Engineer: The target is an Immunity MXAN-0049 protein domain-containing protein from bacteria, possibly just one domain of it. The site spans strands and loops, mixing acidic side chains with aromatic and other nonpolar ones.

Target sequence: MYFELEVEIGQKYGVIEWPTVPDGVFGFQASDLITVSVPEPVVFLVDNTGEHPPIDFVTSFMPVFSNRLVDAFRRAGVDNMQTFKAFLKNPVTGETWDSYQVVNVLGKIACADLVNSVYEGPDGMDYEFEELVIDTDRANGALLFRLAESHGMIIVNNSVLDYMYDKDDDPIFDGVDFIPIKSTHSI

Starting minibinder, 68 residues: MDIFAGYTPEERRKGEIKQKLYQIIFIAFQSKRQVRRLKDKMSEEDANRLLSILSEVDRAAKELLKEV

In silico complex, binder last:
């Protein structure tokens, strides 16, 4: 069973200015290993304050995870994240948060069941899914990946969620949504 | 180290423009997904109007991206 990884809807505070980086290094094109030197820390400007501190999953465009969220993915067995130190800075108050990483999710998997999904496109290489259905045989047990049919989507295996909820099934991490995806088998 | 080291001023400007267009495309993409998730909490007519607006934003940004 697979889930879409997203920032929880309705966030009032967050990134107001993303850092400028070479064409696609951290964005939609960042499924390939980054081999150029990245100046660290990578600085994101935010409107968070001490009363409204940043969440664990800050933005999904250039995915920014808290250090503790990265650690949870790694404990779950995820080994395909390339990470760089990130600072979140409020340019008005001067407040800074330094326990974050910007993350390149390595690998795209073409596992959309286009027969059972509801979608528009493709537009270029990307489909736009109203209802995504994943072929689990093609996903082949992968833990964390980008969907090859829609690069903006990050997909997570159910086994990773065991590290995201406490003993009472309460979320450990702030601002992280795991949205269930319907599945089919090739047979 | 400057991540743009070895780029001409023109290549740097193009990279900055491309990044902003990708940000706009991503915002439209994510906003449409959020509208679809909230569809039961708004009228179908309002949801479809928002999706149509965001699709026009996406189309315009993608057209500009082809010229960069």
């Amino acid at each position: 069973m697979y889930f879409e990884l997203e920032v929880e809807i309705g966030q009032k505070y967050g990134v107001i200015e993303w850092p400028t980086v070479p064409d696609g290094v951290f964005g939609f094109q960042a499924s390939d290993l980054i081999t150029v030197s990245v100046p660290e820390p990578v600085v994101f400007l935010v409107d968070n304050t001490g009363e409204h501190p940043p969440i664990d999953f800050v933005t999904s465009f250039m995915p920014v995870f808290s250090n503790r969220l990265v650690d949870a993915f790694r404990r779950a067995g995820v080994d395909n994240m390339q990470t760089f130190k990130a600072f979140l800075k409020n340019p008005v108050t001067g407040e800074t948060w330094d326990s974050y990483q910007v993350v390149n999710v390595l690998g795209k998997i073409a596992c959309a069941d286009l027969v059972n999904s509801v979608y528009e496109g493709p537009d270029g290489m990307d489909y736009e899914f109203e209802e995504l259905v994943i072929d689990t045989d093609r996903a082949n047990g992968a833990l964390l990946f980008r969907l090859a049919e829609s690069h903006g989507m990050i997909i997570v295996n159910n086994s990773v969620l065991d590290y995201m909820y406490d003993k009472d099934d309460d979320p450990i991490f702030d601002g992280v949504d795991f949205i269930p995806i319907k599945s089919t088998h090739s047979i | 180290m400057d991540i743009f080291a070895g780029y001409t001023p023109e290549e740097r400007r193009k990279g900055e423009i491309k990044q902003k267009l990708y940000q706009i495309i991503f915002i439209a993409f994510q906003s449409k997904r959020q509208v679809r998730r909230l569809k039961d909490k708004m009228s179908e007519e309002d949801a479809n109007r928002l999706l149509s607006i965001l699709s026009e934003v996406d189309r315009a940004a993608k057209e500009l991206l082809k010229e960069v």

How do they meet?

Analyst: Mainly through the binder's N-terminal loop and first helix. The structures and binding effects here may be plausible, but all are computed and none is measured.

Engineer: What does p.Gln30Ala do to the binder?

Analyst: It is computed to be neutral, so the starting design remains the baseline. Gln30, in the first helix, hydrogen bonds to target Glu6 and Ser60, while alanine makes no lasting contact. Those bonds may add little, or new contacts from binder Met1 and Arg37 may compensate.

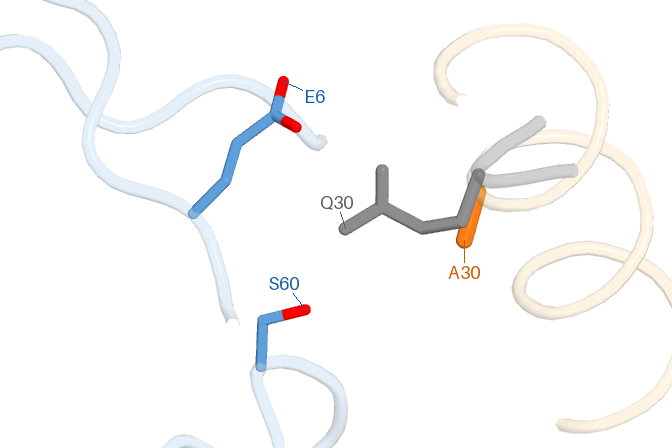
The p.Gln30Ala change, with the old side chain gray, the new one orange, and target Glu6 and Ser60 blue. Only one of the repeated predictions is pictured each time, with dashes for its possible hydrogen bonds; the text follows the consensus of the predictions, so the two can differ.

Engineer: And p.Glu16Ala?

Analyst: Predicted binding is about the same, and the baseline stays. Early in the first helix, Glu16 rests against target Thr20, which alanine only grazes. That contact appears dispensable.

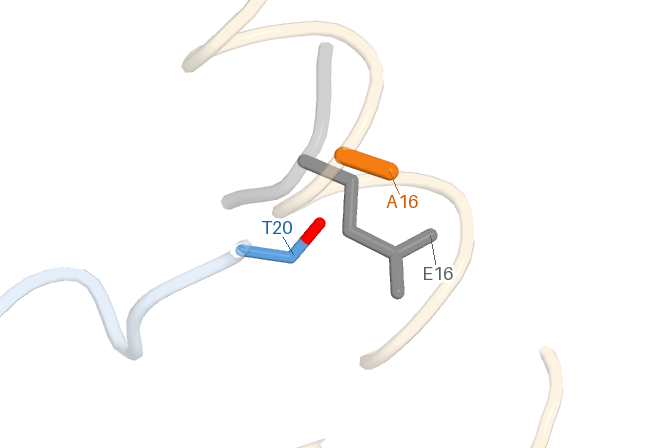
The p.Glu16Ala change beside target Thr20.

Engineer: What about p.Arg36Phe?

Analyst: This candidate is expected to be a stronger binder and becomes the baseline. Late in the first helix, Arg36 forms a salt bridge with target Glu128 and leans on Glu130. Phenylalanine gives up the bridge and lies against target Phe129 and Glu130, suggesting that a broad ring is worth more here than a charge pair. Binder Arg37 also gains a bridge to target Asp177, but it does so in both neutral candidates too.

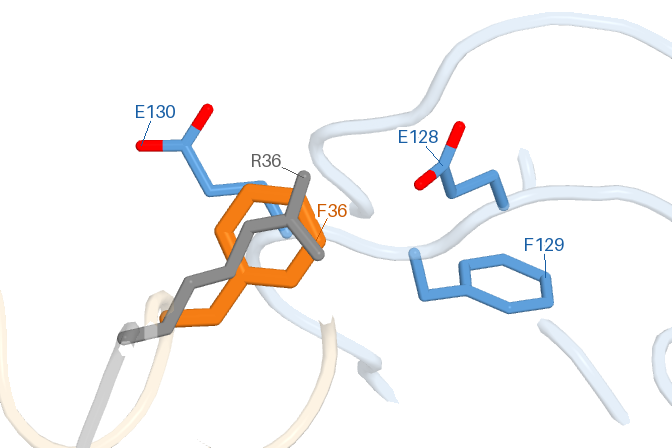
The p.Arg36Phe change with target Glu128, Phe129 and Glu130.

Engineer: How does p.Lys18Arg fare?

Analyst: The computed effect is neutral, so Lys18 stays. Either side chain reaches from the first helix to pair with target Asp23, as their shared positive charge would suggest.

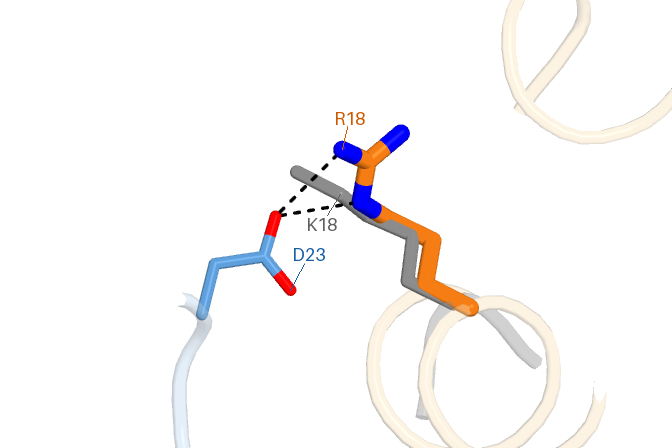
The p.Lys18Arg change beside target Asp23.

Engineer: What happens with p.Glu16Arg?

Analyst: It is expected to bind comparably and is not kept. Arginine rests on target Thr20 as glutamate does. With negative, small and positive side chains all tolerated, this position seems undemanding.

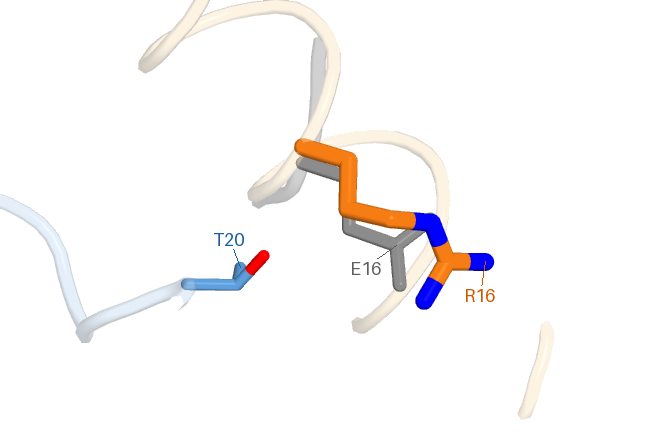
The p.Glu16Arg change beside target Thr20.

Engineer: And p.Phe29Glu?

Analyst: That change is computed to be unfavorable and is dropped. In the middle of the first helix, Phe29 covers target Gly152 and Met153. Glutamate loses that packing and puts a negative charge near target Asp126, while binder Arg33 loses its hydrogen bond to the backbone of target Phe129. Lost nonpolar contact and repulsion probably both contribute.

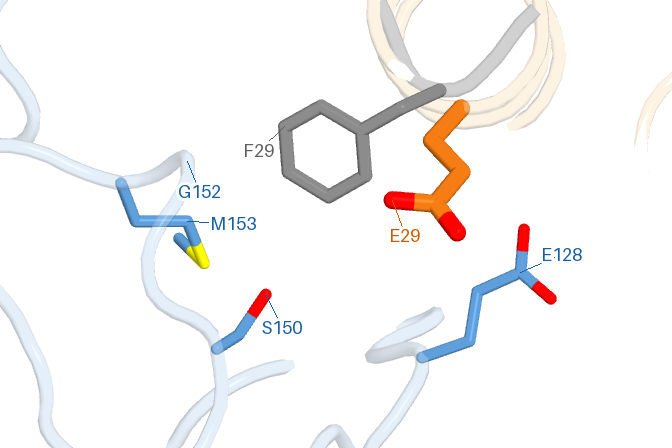
The p.Phe29Glu change with target Glu128, Ser150, Gly152 and Met153.

Engineer: What does p.Ile3Tyr give?

Analyst: A stronger binder is expected, and it becomes the baseline. In the N-terminal loop, tyrosine keeps isoleucine's contacts with target Val21, Pro22 and Pro39 and adds a hydrogen bond to the Pro39 backbone. Binder Tyr22 also gains a hydrogen bond to target Asp23, though Gln19 and Phe36 lose contacts. Aromatic rings sit well against prolines, so the benefit could come from the ring, the hydroxyl or the shifts elsewhere.

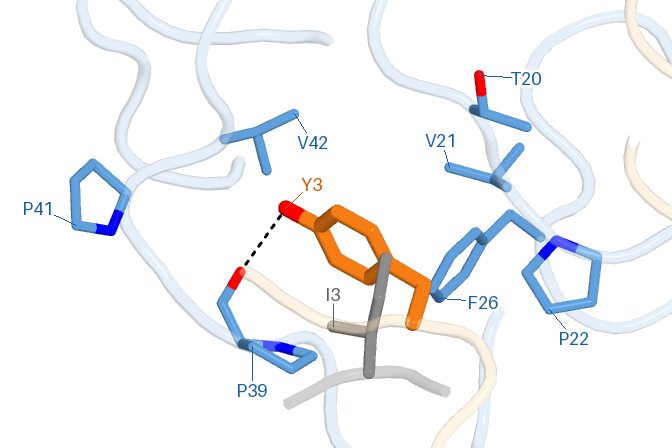
The p.Ile3Tyr change among target residues including Val21, Pro22 and Pro39.

Engineer: What about p.Tyr7Arg, p.Phe26Pro and p.Leu38Ala together?

Analyst: This candidate is expected to be a far weaker binder and is discarded. Loop position 7 trades packing against target Pro22 for a salt bridge with Asp23. In the first helix, position 26 keeps target Phe61 but loses Ser60, and position 38 lets go of target Ile9. The binder's Tyr3 and Phe4 lose contacts too. Proline tends to disrupt helices, making it a suspect, but its effect is not isolated.

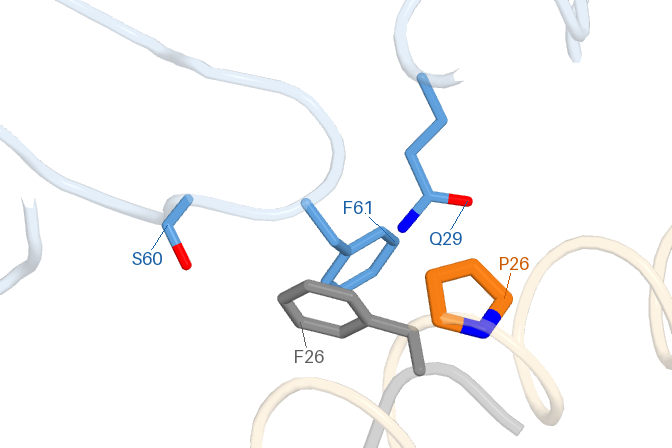
The p.Phe26Pro change with target Gln29, Ser60 and Phe61.

Engineer: How about p.Phe29Trp?

Analyst: It is computed to be neutral, leaving Phe29 in place. Tryptophan covers the same target residues, Gly152 and Met153. Set beside the glutamate result, this suggests that the patch suits an aromatic face but does not reward a larger one.

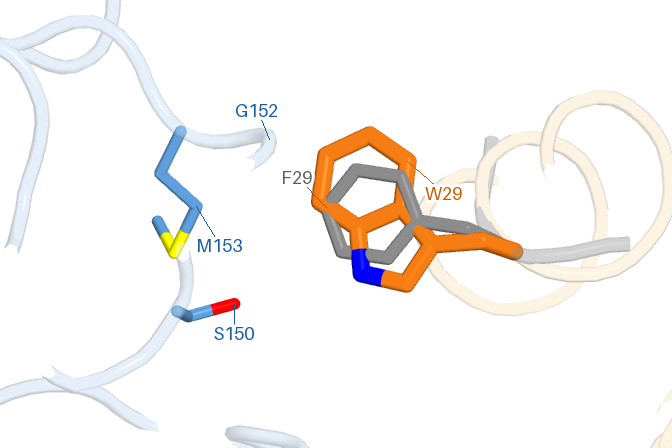
The p.Phe29Trp change with target Ser150, Gly152 and Met153.

Engineer: And the combination of p.Phe4Leu, p.Gln19Met and p.Phe36Leu?

Analyst: Together they are computed to be highly unfavorable, and none is kept. In the binder's loop, Phe4 lies across target Thr20, Val21 and Pro22, whereas leucine finds no stable hold, and neighboring Met1, Tyr3 and Tyr7 lose contacts. Helix position 19 moves from target Thr20 to Val21 and Phe61, and Leu36 still touches target Glu130. A loosened loop is a plausible cause, though no single change can be blamed.

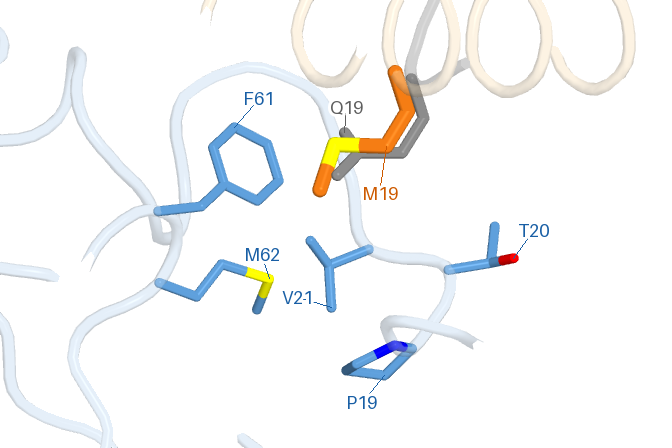
The p.Gln19Met change with target Pro19, Thr20, Val21, Phe61 and Met62.

Engineer: What comes of p.Lys18Thr, p.Arg33Glu and p.Lys39Leu?

Analyst: A much weaker binder is expected, so the baseline stands. The original helix residues all form salt bridges: Lys18 with target Asp23, Arg33 with target Glu4, and Lys39 with target Glu130. Arg33 also bonds to the target's Phe129 backbone and touches Met153. The candidate cannot be placed reliably, so its contacts are unknown. Removing positive charges and adding a negative one probably suits this acidic surface poorly.

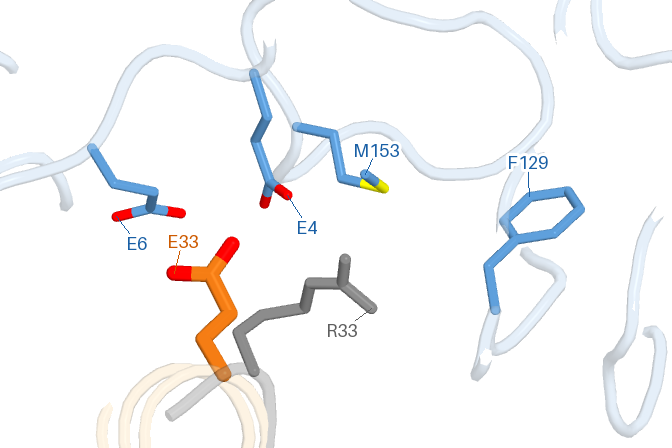
The p.Arg33Glu change laid onto the baseline's pose, with target Glu4, Glu6, Phe129 and Met153.

Engineer: What about p.Met1Pro, p.Tyr22Lys and p.Gln23Glu?

Analyst: The set is computed to be favorable, and all three enter the baseline. At the binder's tip, Pro1 keeps target Pro39 and Pro41 but leaves Glu40. In the first helix, Lys22 replaces tyrosine's hydrogen bond to target Asp23 with a salt bridge and still touches Phe61. Glu23 lies against target Trp18 and Phe61, as glutamine does. Binder Gln19 regains a hydrogen bond to the target's Pro19 backbone, and Phe36 again meets target Phe129. The new charge pair may help, but the credit belongs to the set.

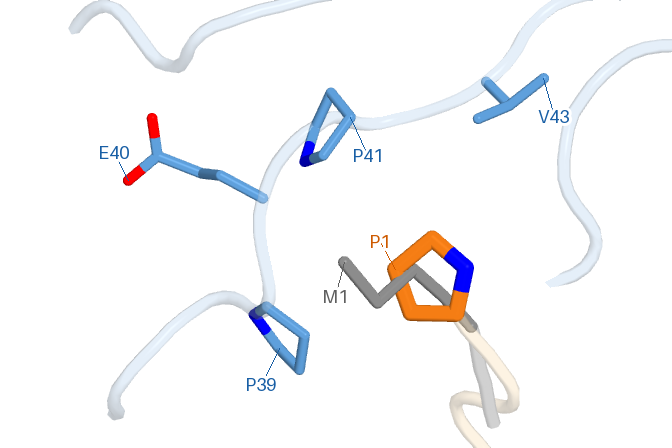
The p.Met1Pro change with target Pro39, Glu40, Pro41 and Val43.

Engineer: What does p.Tyr3Phe do?

Analyst: Expected binding is essentially unchanged, and Tyr3 stays. Phenylalanine loses the hydrogen bond to the target's Pro39 backbone but adds contact with target Val25, Val38 and Val42. The hydroxyl seems optional, perhaps because nonpolar packing makes up for it.

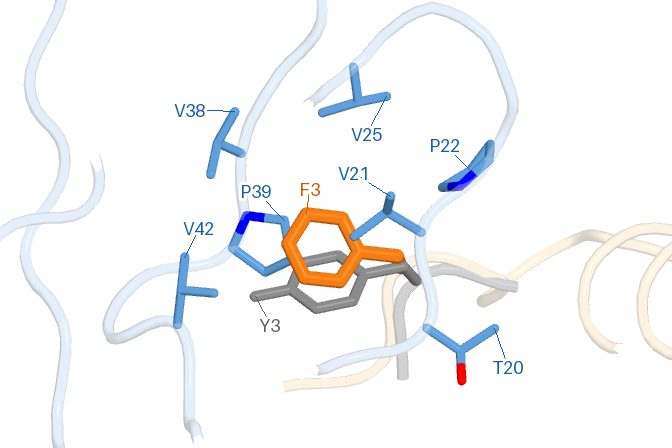
The p.Tyr3Phe change among target residues including Val21, Pro22, Val25, Val38, Pro39 and Val42.

Engineer: And p.Arg37Gln?

Analyst: This change is computed to be neutral and is not adopted. Late in the first helix, Arg37 bridges to target Glu6 and Asp177 and touches Ile9 and Ile179. Glutamine keeps only Ile179. The contacts do not explain why that loss costs so little.

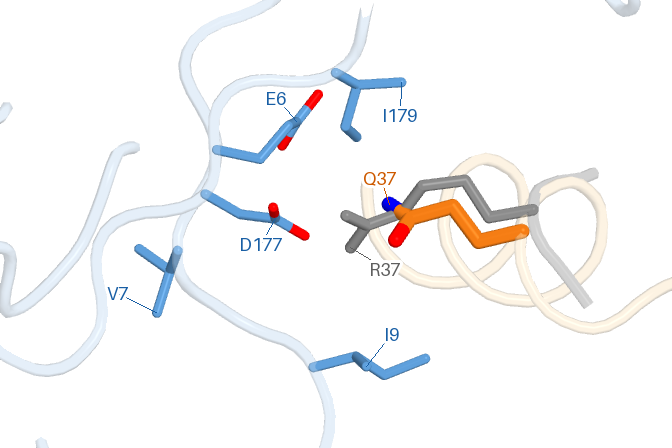
The p.Arg37Gln change with target Glu6, Val7, Ile9, Asp177 and Ile179.

Engineer: How do p.Phe26Met, p.Phe36Lys and p.Lys39Ile fare together?

Analyst: The candidate is expected to be a far weaker binder and is set aside. Binder Phe26 spans target Trp18, Ser60 and Phe61, while methionine keeps only Phe61. Lys36 bridges to target Glu128 and Glu130 but loses Phe129, and Ile39 gives up lysine's bridge to Glu130. The new charge pairs apparently cannot offset the losses, although each change's share is unknown.

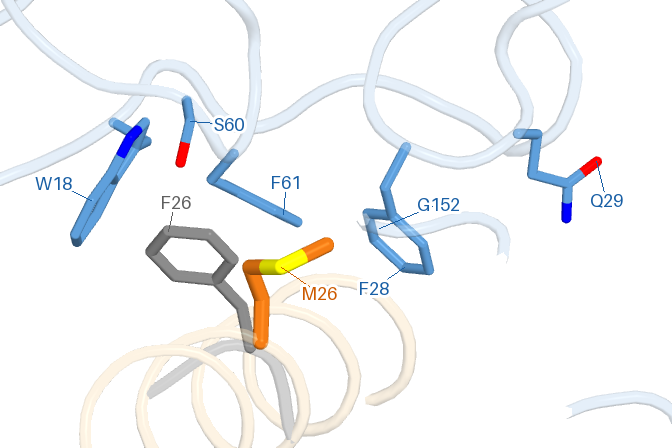
The p.Phe26Met change among target residues including Trp18, Ser60 and Phe61.

Engineer: What about p.Arg33Val?

Analyst: It is computed to be strongly unfavorable, so Arg33 stays. In the baseline, this arginine bridges to target Glu4 and Glu6, hydrogen bonds to the Phe129 backbone and rests on Met153. With valine, no reliable bound arrangement emerges. Being short and uncharged, valine presumably cannot replace that network, and it is also less suited to a helix.

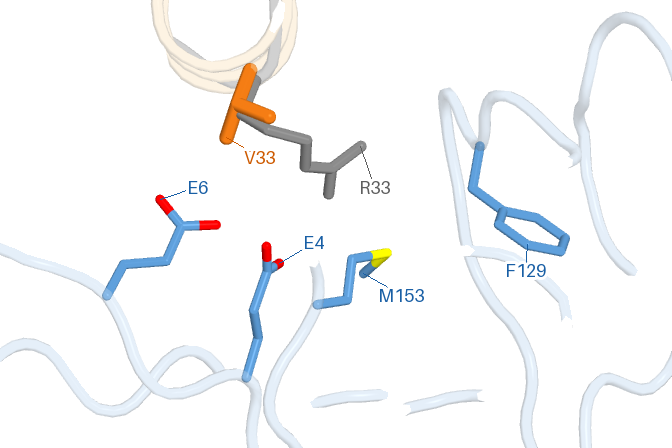
The p.Arg33Val change laid onto the baseline's pose, with target Glu4, Glu6, Phe129 and Met153.

Engineer: And p.Phe4Met?

Analyst: A comparable binder is expected, and Phe4 is retained. Methionine keeps target Thr20 and Pro22 while losing Val21. Its long, flexible chain may reach where leucine does not, but the leucine candidate carries other changes, which clouds the comparison.

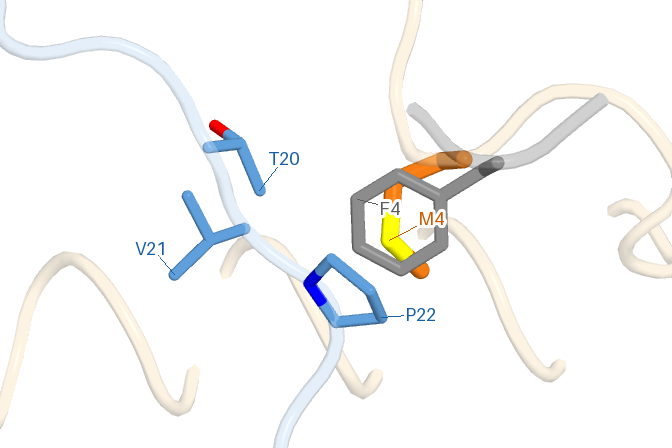
The p.Phe4Met change with target Thr20, Val21 and Pro22.

Engineer: Which design is best overall?

Analyst: The one carrying p.Met1Pro, p.Ile3Tyr, p.Tyr22Lys, p.Gln23Glu and p.Arg36Phe, which is expected to be a far stronger binder than the starting design.

Its sequence is: PDYFAGYTPEERRKGEIKQKLKEIIFIAFQSKRQVFRLKDKMSEEDANRLLSILSEVDRAAKELLKEV

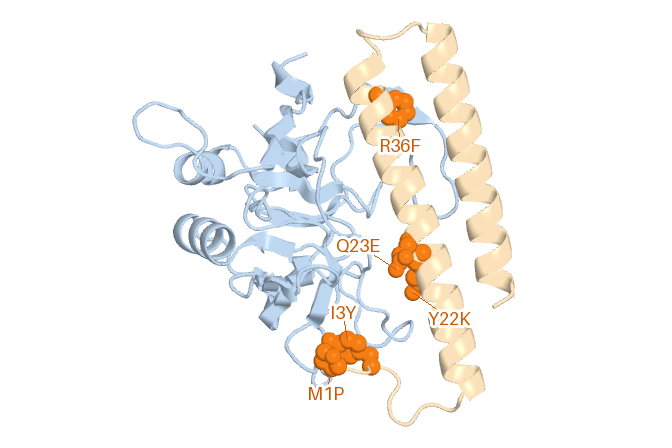
The final complex, with the target pale blue, the binder pale orange and the side chains that differ from the start as orange spheres.

Engineer: What does this target want from a binder?

Analyst: The predictions favor aromatic packing combined with well-placed positive charge. The clearest case is binder Arg33, reaching target Glu4, Glu6 and the Phe129 backbone. Aromatic rings are favored at binder position 3, against the target's prolines and valines, at 29, over target Gly152 and Met153, and at 36, along target Glu128 to Glu130. Position 4 accepts phenylalanine or methionine. Support for binder Phe26, for lysines at 18 and 22 near target Asp23, and for Lys39 near target Glu130 is less direct, resting on combined changes.

Binder positions 16, 30 and 37 tolerate the substitutions tried, so a modelled hydrogen bond or salt bridge is not always important. The predictions argue against a short, uncharged residue at 33 or an acid at 29 and, less directly, against proline within the first helix or stripping several aromatic or positive side chains at once.